# Reading an antibody interface against a DUF2188 protein

The starting design is an antibody Fv, made of VH and VL chains, modelled against a DUF2188 domain-containing protein from Luteimonas.

Target: MERNLVVIEPAPTGWRVADDLAGSDTFATKAKAILAAYALASERQQRTGRAVAIKMPDGWGGTMVVGAEA

Starting design: VH: QVQLVQSGAEVKKPGSSVKVSCKASGGTFTILSTSWVRQAPGQGLEWMGRIVPVNGETNYAQKFQGRVTITADESTSTAYMELSSLRSEDTAVYYCASFAIERGTTVIIGIIWGQGTMVTVSS VL: DIQMTQSPSSLSASVGDRVTITCRASQGIYDDLAWYQQKPGKAPKLLIYDATTLQTGVPSRFSGSGSGTDFTFTISSLQPEDIATYYCQQYHSLPATFGGGTKVEIK

Numbering is sequential along each chain. Binder residues carry VH or VL, and all others are the target's.

Both chains gather around Trp60 in the target's Asp58 to Gly62 loop. VH also covers the strand holding Met64 and reaches the helix from Ala31 to Tyr38, while VL Asp32 pairs with Lys30. All structures and binding outcomes here are computational estimates, and none has been measured.

Each design is compared with the working design, the best so far, which changes only when a design beats it.

## VL A96Y

VL Ala96 sits against Trp60. What happens with a tyrosine there?

Result: The design comes out far behind in the prediction, with no reliable placement on the target. The space beside Trp60 is probably too tight for another ring.

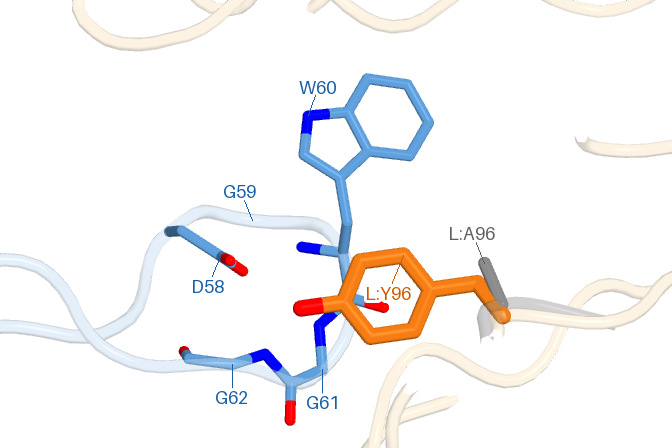
VL A96Y is overlaid on the earlier pose near Trp60, with the old side chain gray, the new one orange and target residues blue. In every panel, a dashed line is a polar contact in that particular model; a bond that most other predictions lack is treated as absent in the text.

## VL L94K

VL Leu94 lies against Trp60, Gly61 and Gly62 and shares a backbone hydrogen bond with Gly61. How does lysine compare?

Result: The prediction puts it behind. The backbone bond survives, but the packing goes, as does VL Asp32's salt bridge with Lys30. Despite new contacts nearby, lysine seems a poorer cover for this loop than nonpolar leucine.

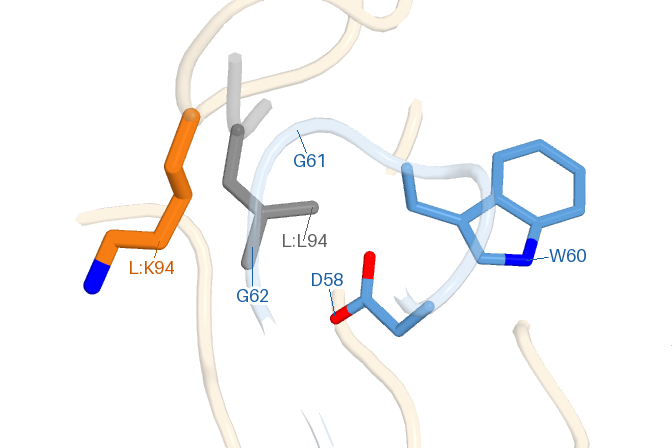
VL L94K is shown with Trp60, Gly61 and Gly62.

## VH T34L, VH E57D and VL Y91H

VH Thr34 has no lasting target contact, and VH Glu57 grazes Thr63. VL Tyr91 rests on Trp60 and bonds to Gly61 backbone to backbone. What do these replacements do together?

Result: They come out ahead in the prediction, and all three enter the working design. VL His91 keeps both contacts, while neither VH residue holds the target. The contacts do not explain the gain, and no single replacement can take credit.

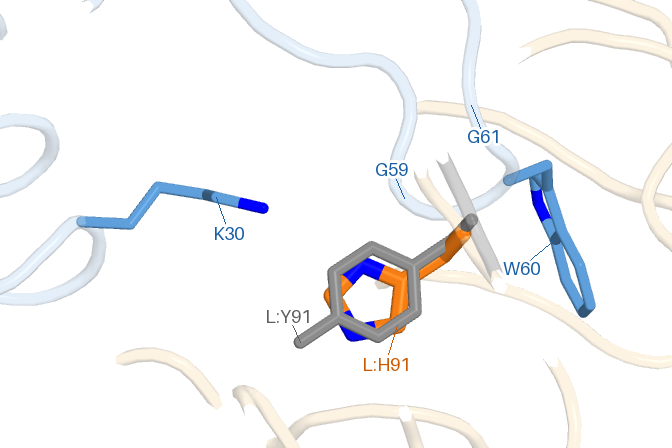
VL Y91H is shown with Lys30, Trp60 and Gly61.

## VH T30S, VH I101Y and VL S93L

VH Thr30 makes no steady contact, VH Ile101 leans on Tyr38, and VL Ser93 brushes Trp60 and Gly61. How does this combination fare?

Result: It falls behind in the prediction. VH Tyr101 only skims Tyr38, and the other two positions add no contact. Looser packing on the helix may be responsible, though the replacements are not tested separately.

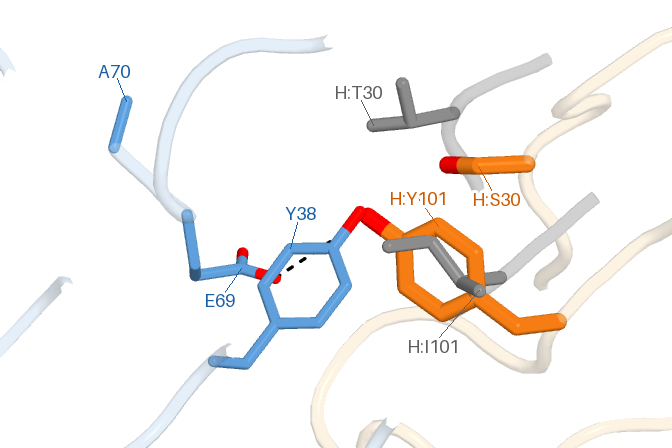
VH I101Y and VH T30S are shown with Tyr38, Glu69 and Ala70.

## VH R50K

In the working design, VH Arg50 lies against Asp58 and Trp60, forms a salt bridge with Asp58 and hydrogen-bonds to the Thr63 backbone. Can lysine stand in?

Result: Lysine comes out behind in the prediction. It keeps the salt bridge but loses Trp60 and Thr63, and VH Ser33 loses its bonds to Asp58 and Trp60. Charge alone apparently does not preserve the fit.

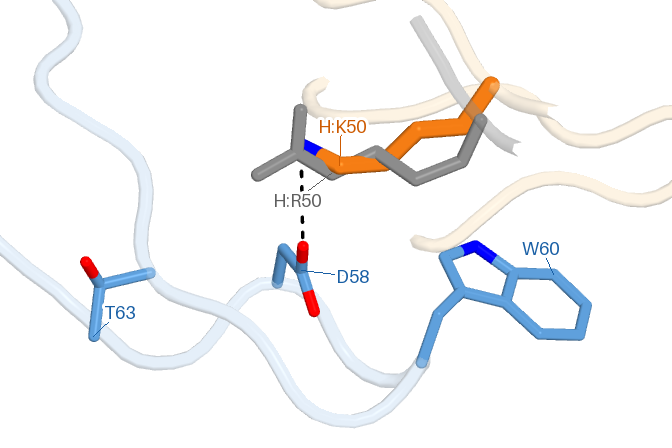
VH R50K is shown with Asp58, Trp60 and Thr63.

## VH N55W

VH Asn55 hydrogen-bonds to the Val65 backbone. What does a bulky tryptophan change?

Result: The prediction is about level, so the working design stands. VH Trp55 makes the same bond and adds no packing, suggesting that size matters little here.

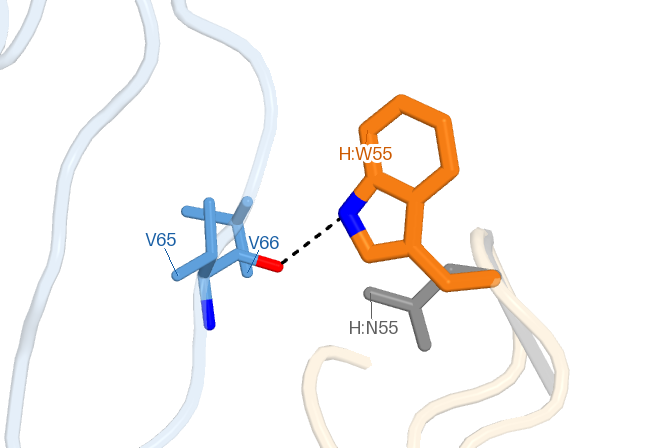
VH N55W is shown with Val65 and Val66.

## VH S33R, VH T106D and VH I111V

VH Ser33 hydrogen-bonds to Trp60 and the Asp58 backbone. VH Thr106 has no regular contact, and VH Ile111 presses on Trp60. Where do these replacements leave the design?

Result: It lands far behind in the prediction, without a trustworthy docked arrangement. Arginine may crowd the loop and valine may leave a gap beside Trp60, but the cause cannot be isolated.

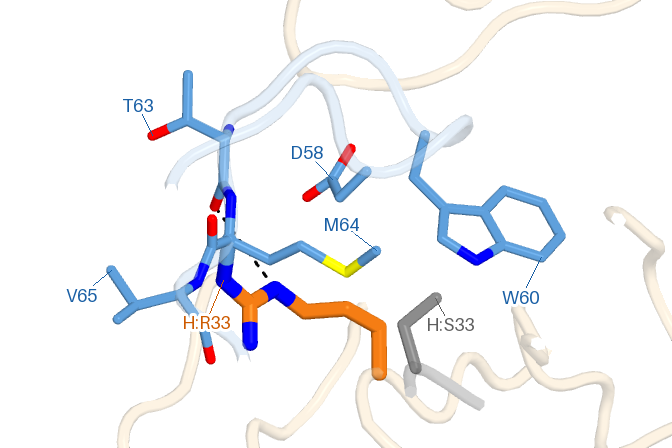
VH S33R is shown with Asp58, Trp60 and Met64.

## VL Y30R

VL Tyr30 has no stable contact with the target. What happens with arginine?

Result: Arginine comes out ahead in the prediction and joins the working design. It lies against Pro10 and hydrogen-bonds to the Gly14 backbone. Its long side chain, tipped with hydrogen-bond donors, probably suits the backbone carbonyls of this second loop.

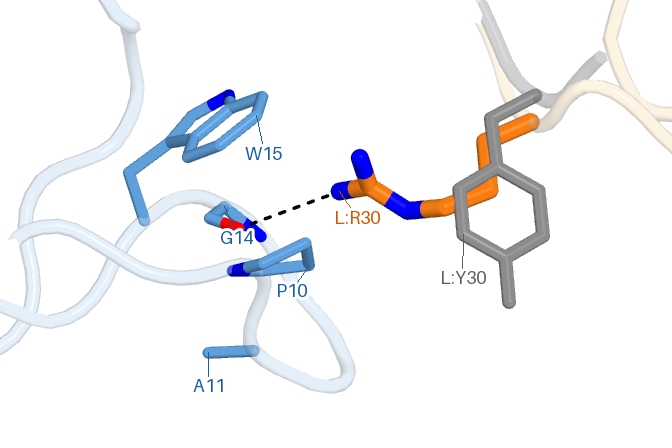
VL Y30R is shown with Pro10, Ala11, Gly14 and Trp15.

## VL H92Y

VL His92 just brushes Gly61. Does a larger ring make a difference?

Result: The two designs are roughly even in the prediction, and histidine stays. Tyrosine also only brushes Gly61. Elsewhere, VH Val54 meets Val66 while bonds to the Gly14 and Gly59 backbones lapse, changes that may offset each other.

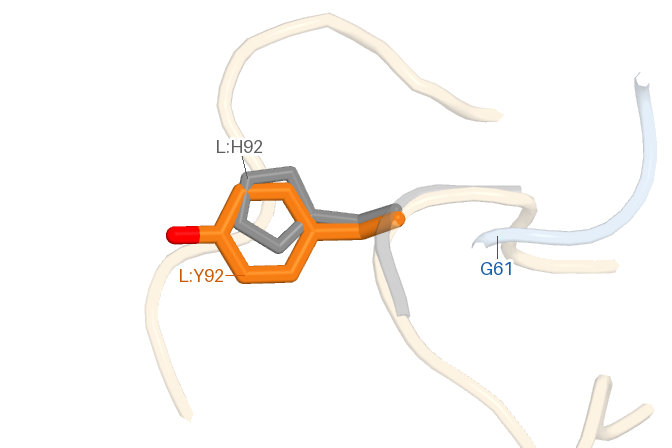
VL H92Y is shown with Gly61.

## VL D50Y

VL Asp50 forms a salt bridge with Lys30 in the working design. How does tyrosine do in its place?

Result: The prediction puts it far behind. The ring settles against Trp15 and Lys30, but the salt bridge is gone, along with the bonds from VL Arg30 to Gly14 and VL Tyr49 to Gly59. Lys30 appears to prefer an acidic partner to a ring.

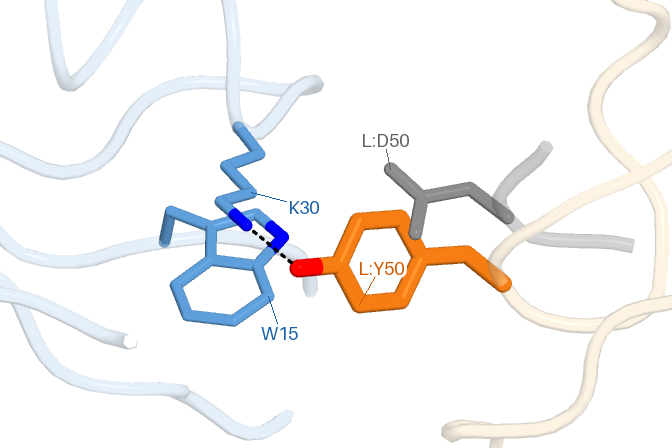
VL D50Y is shown with Trp15 and Lys30.

## VH R50I

VH Arg50 contacts Asp58, Trp60 and Thr63. What if it becomes an uncharged, branched isoleucine?

Result: The design holds about level in the prediction, so arginine remains. The salt bridge and several hydrogen bonds disappear, but isoleucine nestles against both Asp58 and Trp60, and VH Val37 and VH Trp47 also reach Trp60. Since lysine keeps the charge and falls behind, covering Trp60 from this position seems to matter more.

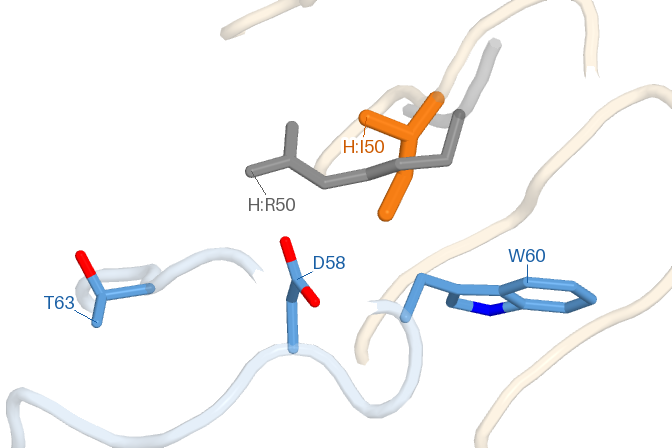
VH R50I is shown with Asp58, Trp60 and Thr63.

## VH S33M

VH Ser33 bonds to Trp60 and the Asp58 backbone. How does a longer, nonpolar methionine compare?

Result: It comes out behind in the prediction. Methionine touches Trp60 and Met64 but makes neither bond. VH Ser35 also loses its bond to Trp60, and VH Ala97 its packing there. A small hydroxyl side chain probably seats the loop better.

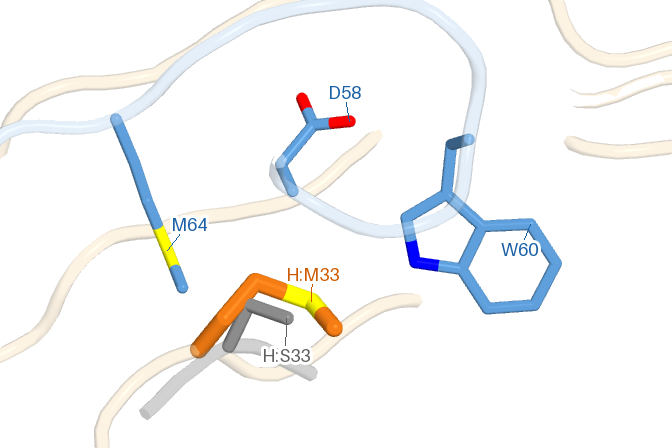
VH S33M is shown with Asp58, Trp60 and Met64.

## VH L32D

VH Leu32 rests on Met64. What does aspartate do here?

Result: The design drops far behind in the prediction. Aspartate lies against Met64 and Val66, a likely costly setting for a charge. VH Ser33 also shifts its bonding, and both it and VH Arg50 lose contacts with Trp60.

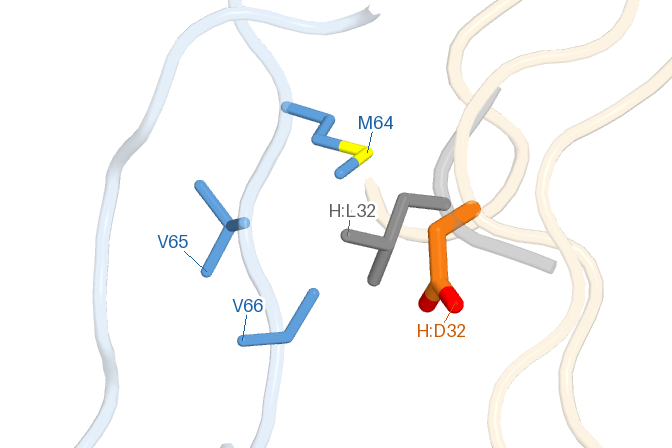
VH L32D is shown with Met64, Val65 and Val66, with the earlier binder overlaid on the new pose.

## VH T105D

VH Thr105 lightly touches Leu35. How does aspartate fare at this position?

Result: It comes out ahead in the prediction and is carried into the working design. Its own contact with Leu35 remains faint, while VH Leu32 gains Met56. The effect may be indirect, as the local contacts do not explain it.

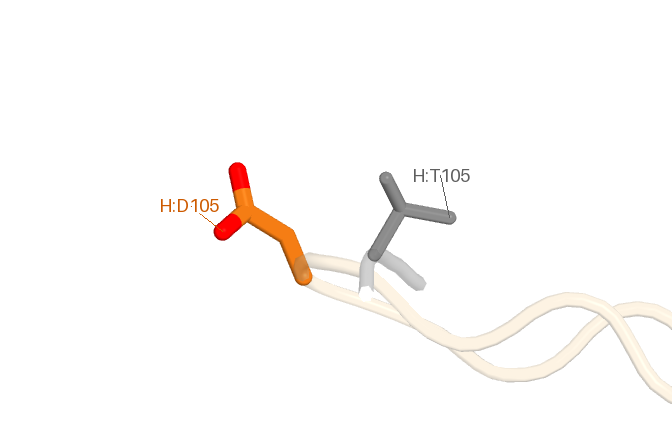
VH T105D is shown with the earlier binder overlaid on the new pose and no target residue close enough to draw.

## VH G110N

VH Gly110 makes no sustained target contact. Does adding a side chain matter?

Result: The prediction is essentially unchanged, and glycine stays. Asparagine finds no steady partner either, which may be why it is tolerated.

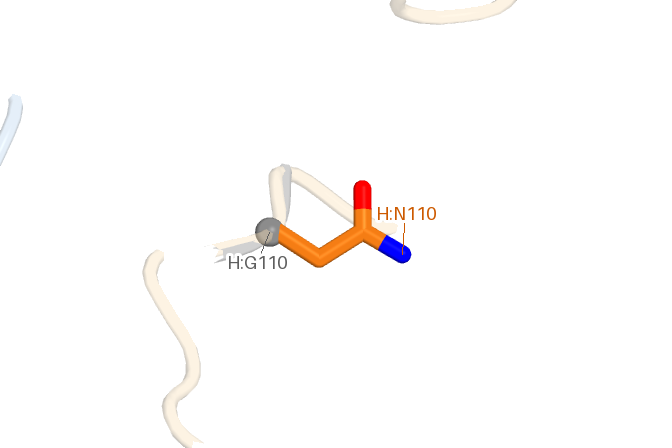
VH G110N is shown with no target residue close enough to draw.

## VL R30M

VL Arg30 now lies against Pro10 and bonds to the backbones of Ala11 and Gly14. Can methionine do the same job?

Result: Methionine comes out far behind in the prediction. It merely grazes Gly14, and VH Val107 loses Ile34. Length without hydrogen-bond donors appears insufficient.

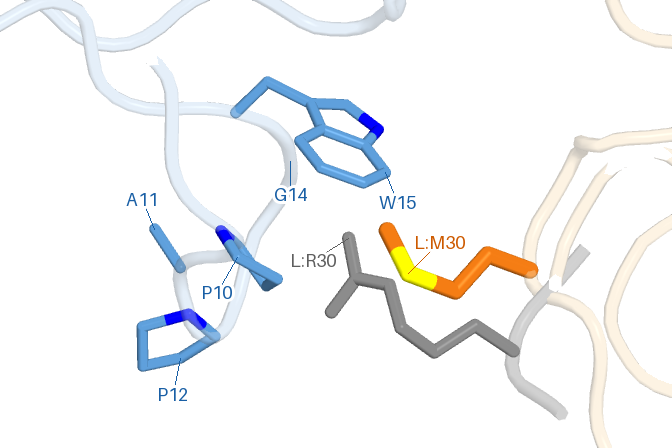
VL R30M is shown with Pro10, Ala11 and Gly14.

## VL R30Y

This replacement swaps VL Arg30, with its contacts to Pro10, Ala11 and Gly14, for the original tyrosine. How does that compare now?

Result: The prediction places it far behind. Tyrosine bonds to the Ala11 backbone but misses Pro10 and Gly14, and VH contacts with Met56 and Ile34 lapse. Arginine's ability to pack and donate several bonds at once probably sets it apart.

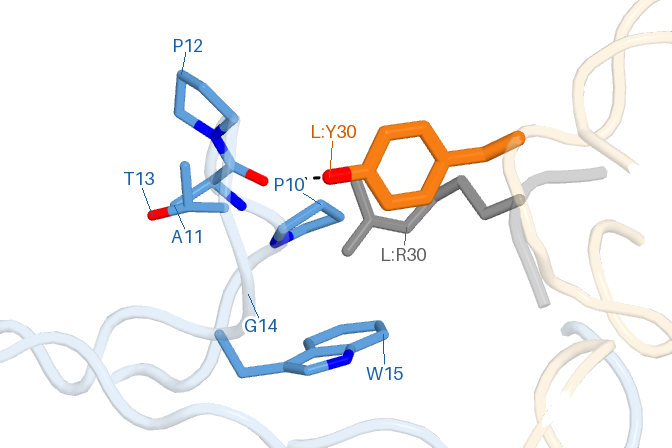
VL R30Y is shown with Pro10, Ala11 and Gly14.

## VH S98I, VH G104R and VL A96I

VH Ser98 skims Trp60, VH Gly104 skims Leu35, and VL Ala96 sits against Trp60. What follows when all three grow?

Result: The design comes out far behind in the prediction, with no dependable binding arrangement. Crowding at VL 96 would agree with A96Y, although either VH replacement could contribute.

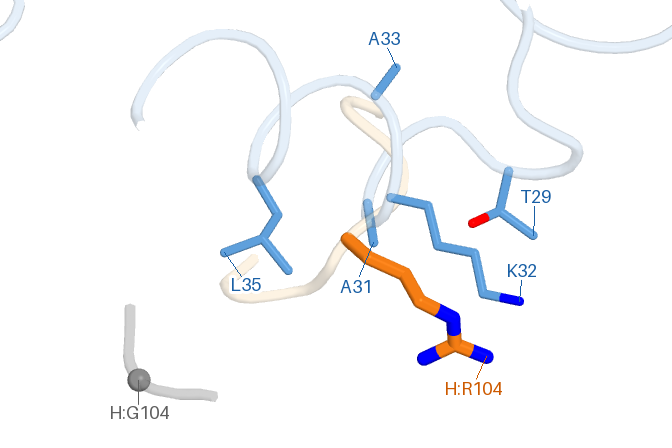
VH G104R is overlaid on the earlier pose near Ala31, Lys32 and Leu35.

## What this target wants from a binder

The best design carries VH T34L, E57D and T105D with VL Y30R and Y91H. It comes out far ahead of the start in the prediction, with a confidently modelled interface.

Final design: VH: QVQLVQSGAEVKKPGSSVKVSCKASGGTFTILSLSWVRQAPGQGLEWMGRIVPVNGDTNYAQKFQGRVTITADESTSTAYMELSSLRSEDTAVYYCASFAIERGDTVIIGIIWGQGTMVTVSS VL: DIQMTQSPSSLSASVGDRVTITCRASQGIRDDLAWYQQKPGKAPKLLIYDATTLQTGVPSRFSGSGSGTDFTFTISSLQPEDIATYYCQQHHSLPATFGGGTKVEIK

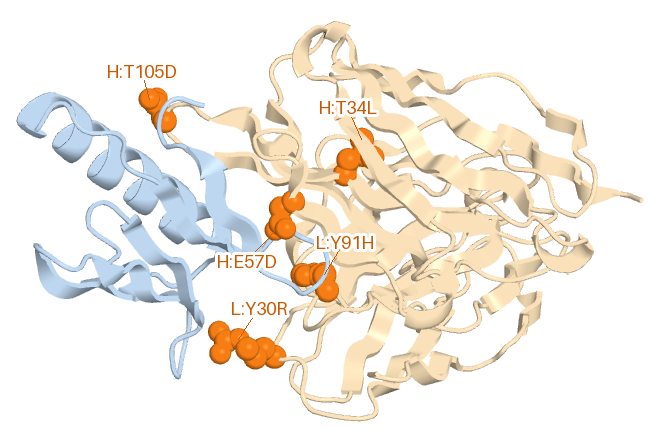
The final complex shows the target in pale blue, the binder in pale orange and side chains that differ from the start as orange spheres.

The predictions favor a close fit around Trp60. Small VH Ser33 and Ser35 supply hydrogen bonds, while VH Ala97, Phe99 and Ile111 and VL His91, Leu94 and Ala96 supply packing. VH 50 seems to need a side chain that covers Trp60, with arginine and isoleucine both serving.

Beyond that loop, they favor nonpolar VH Leu32 against Met56 and Met64, acidic VL Asp50 facing Lys30, and VL Arg30 bonding to the Ala11 and Gly14 backbones. VL Asp32 also pairs with Lys30, and VH Ile101, Val107 and Ile109 line the helix, though none is tested alone. Aspartate is favored at VH 105 for unclear reasons.

The predictions argue against bulk at VH 33 or VL 96, aspartate at VH 32, lysine at VH 50 or VL 94, and trading away VL Arg30 or Asp50. The replacements tried at VH 55, VH 110 and VL 92 make little predicted difference.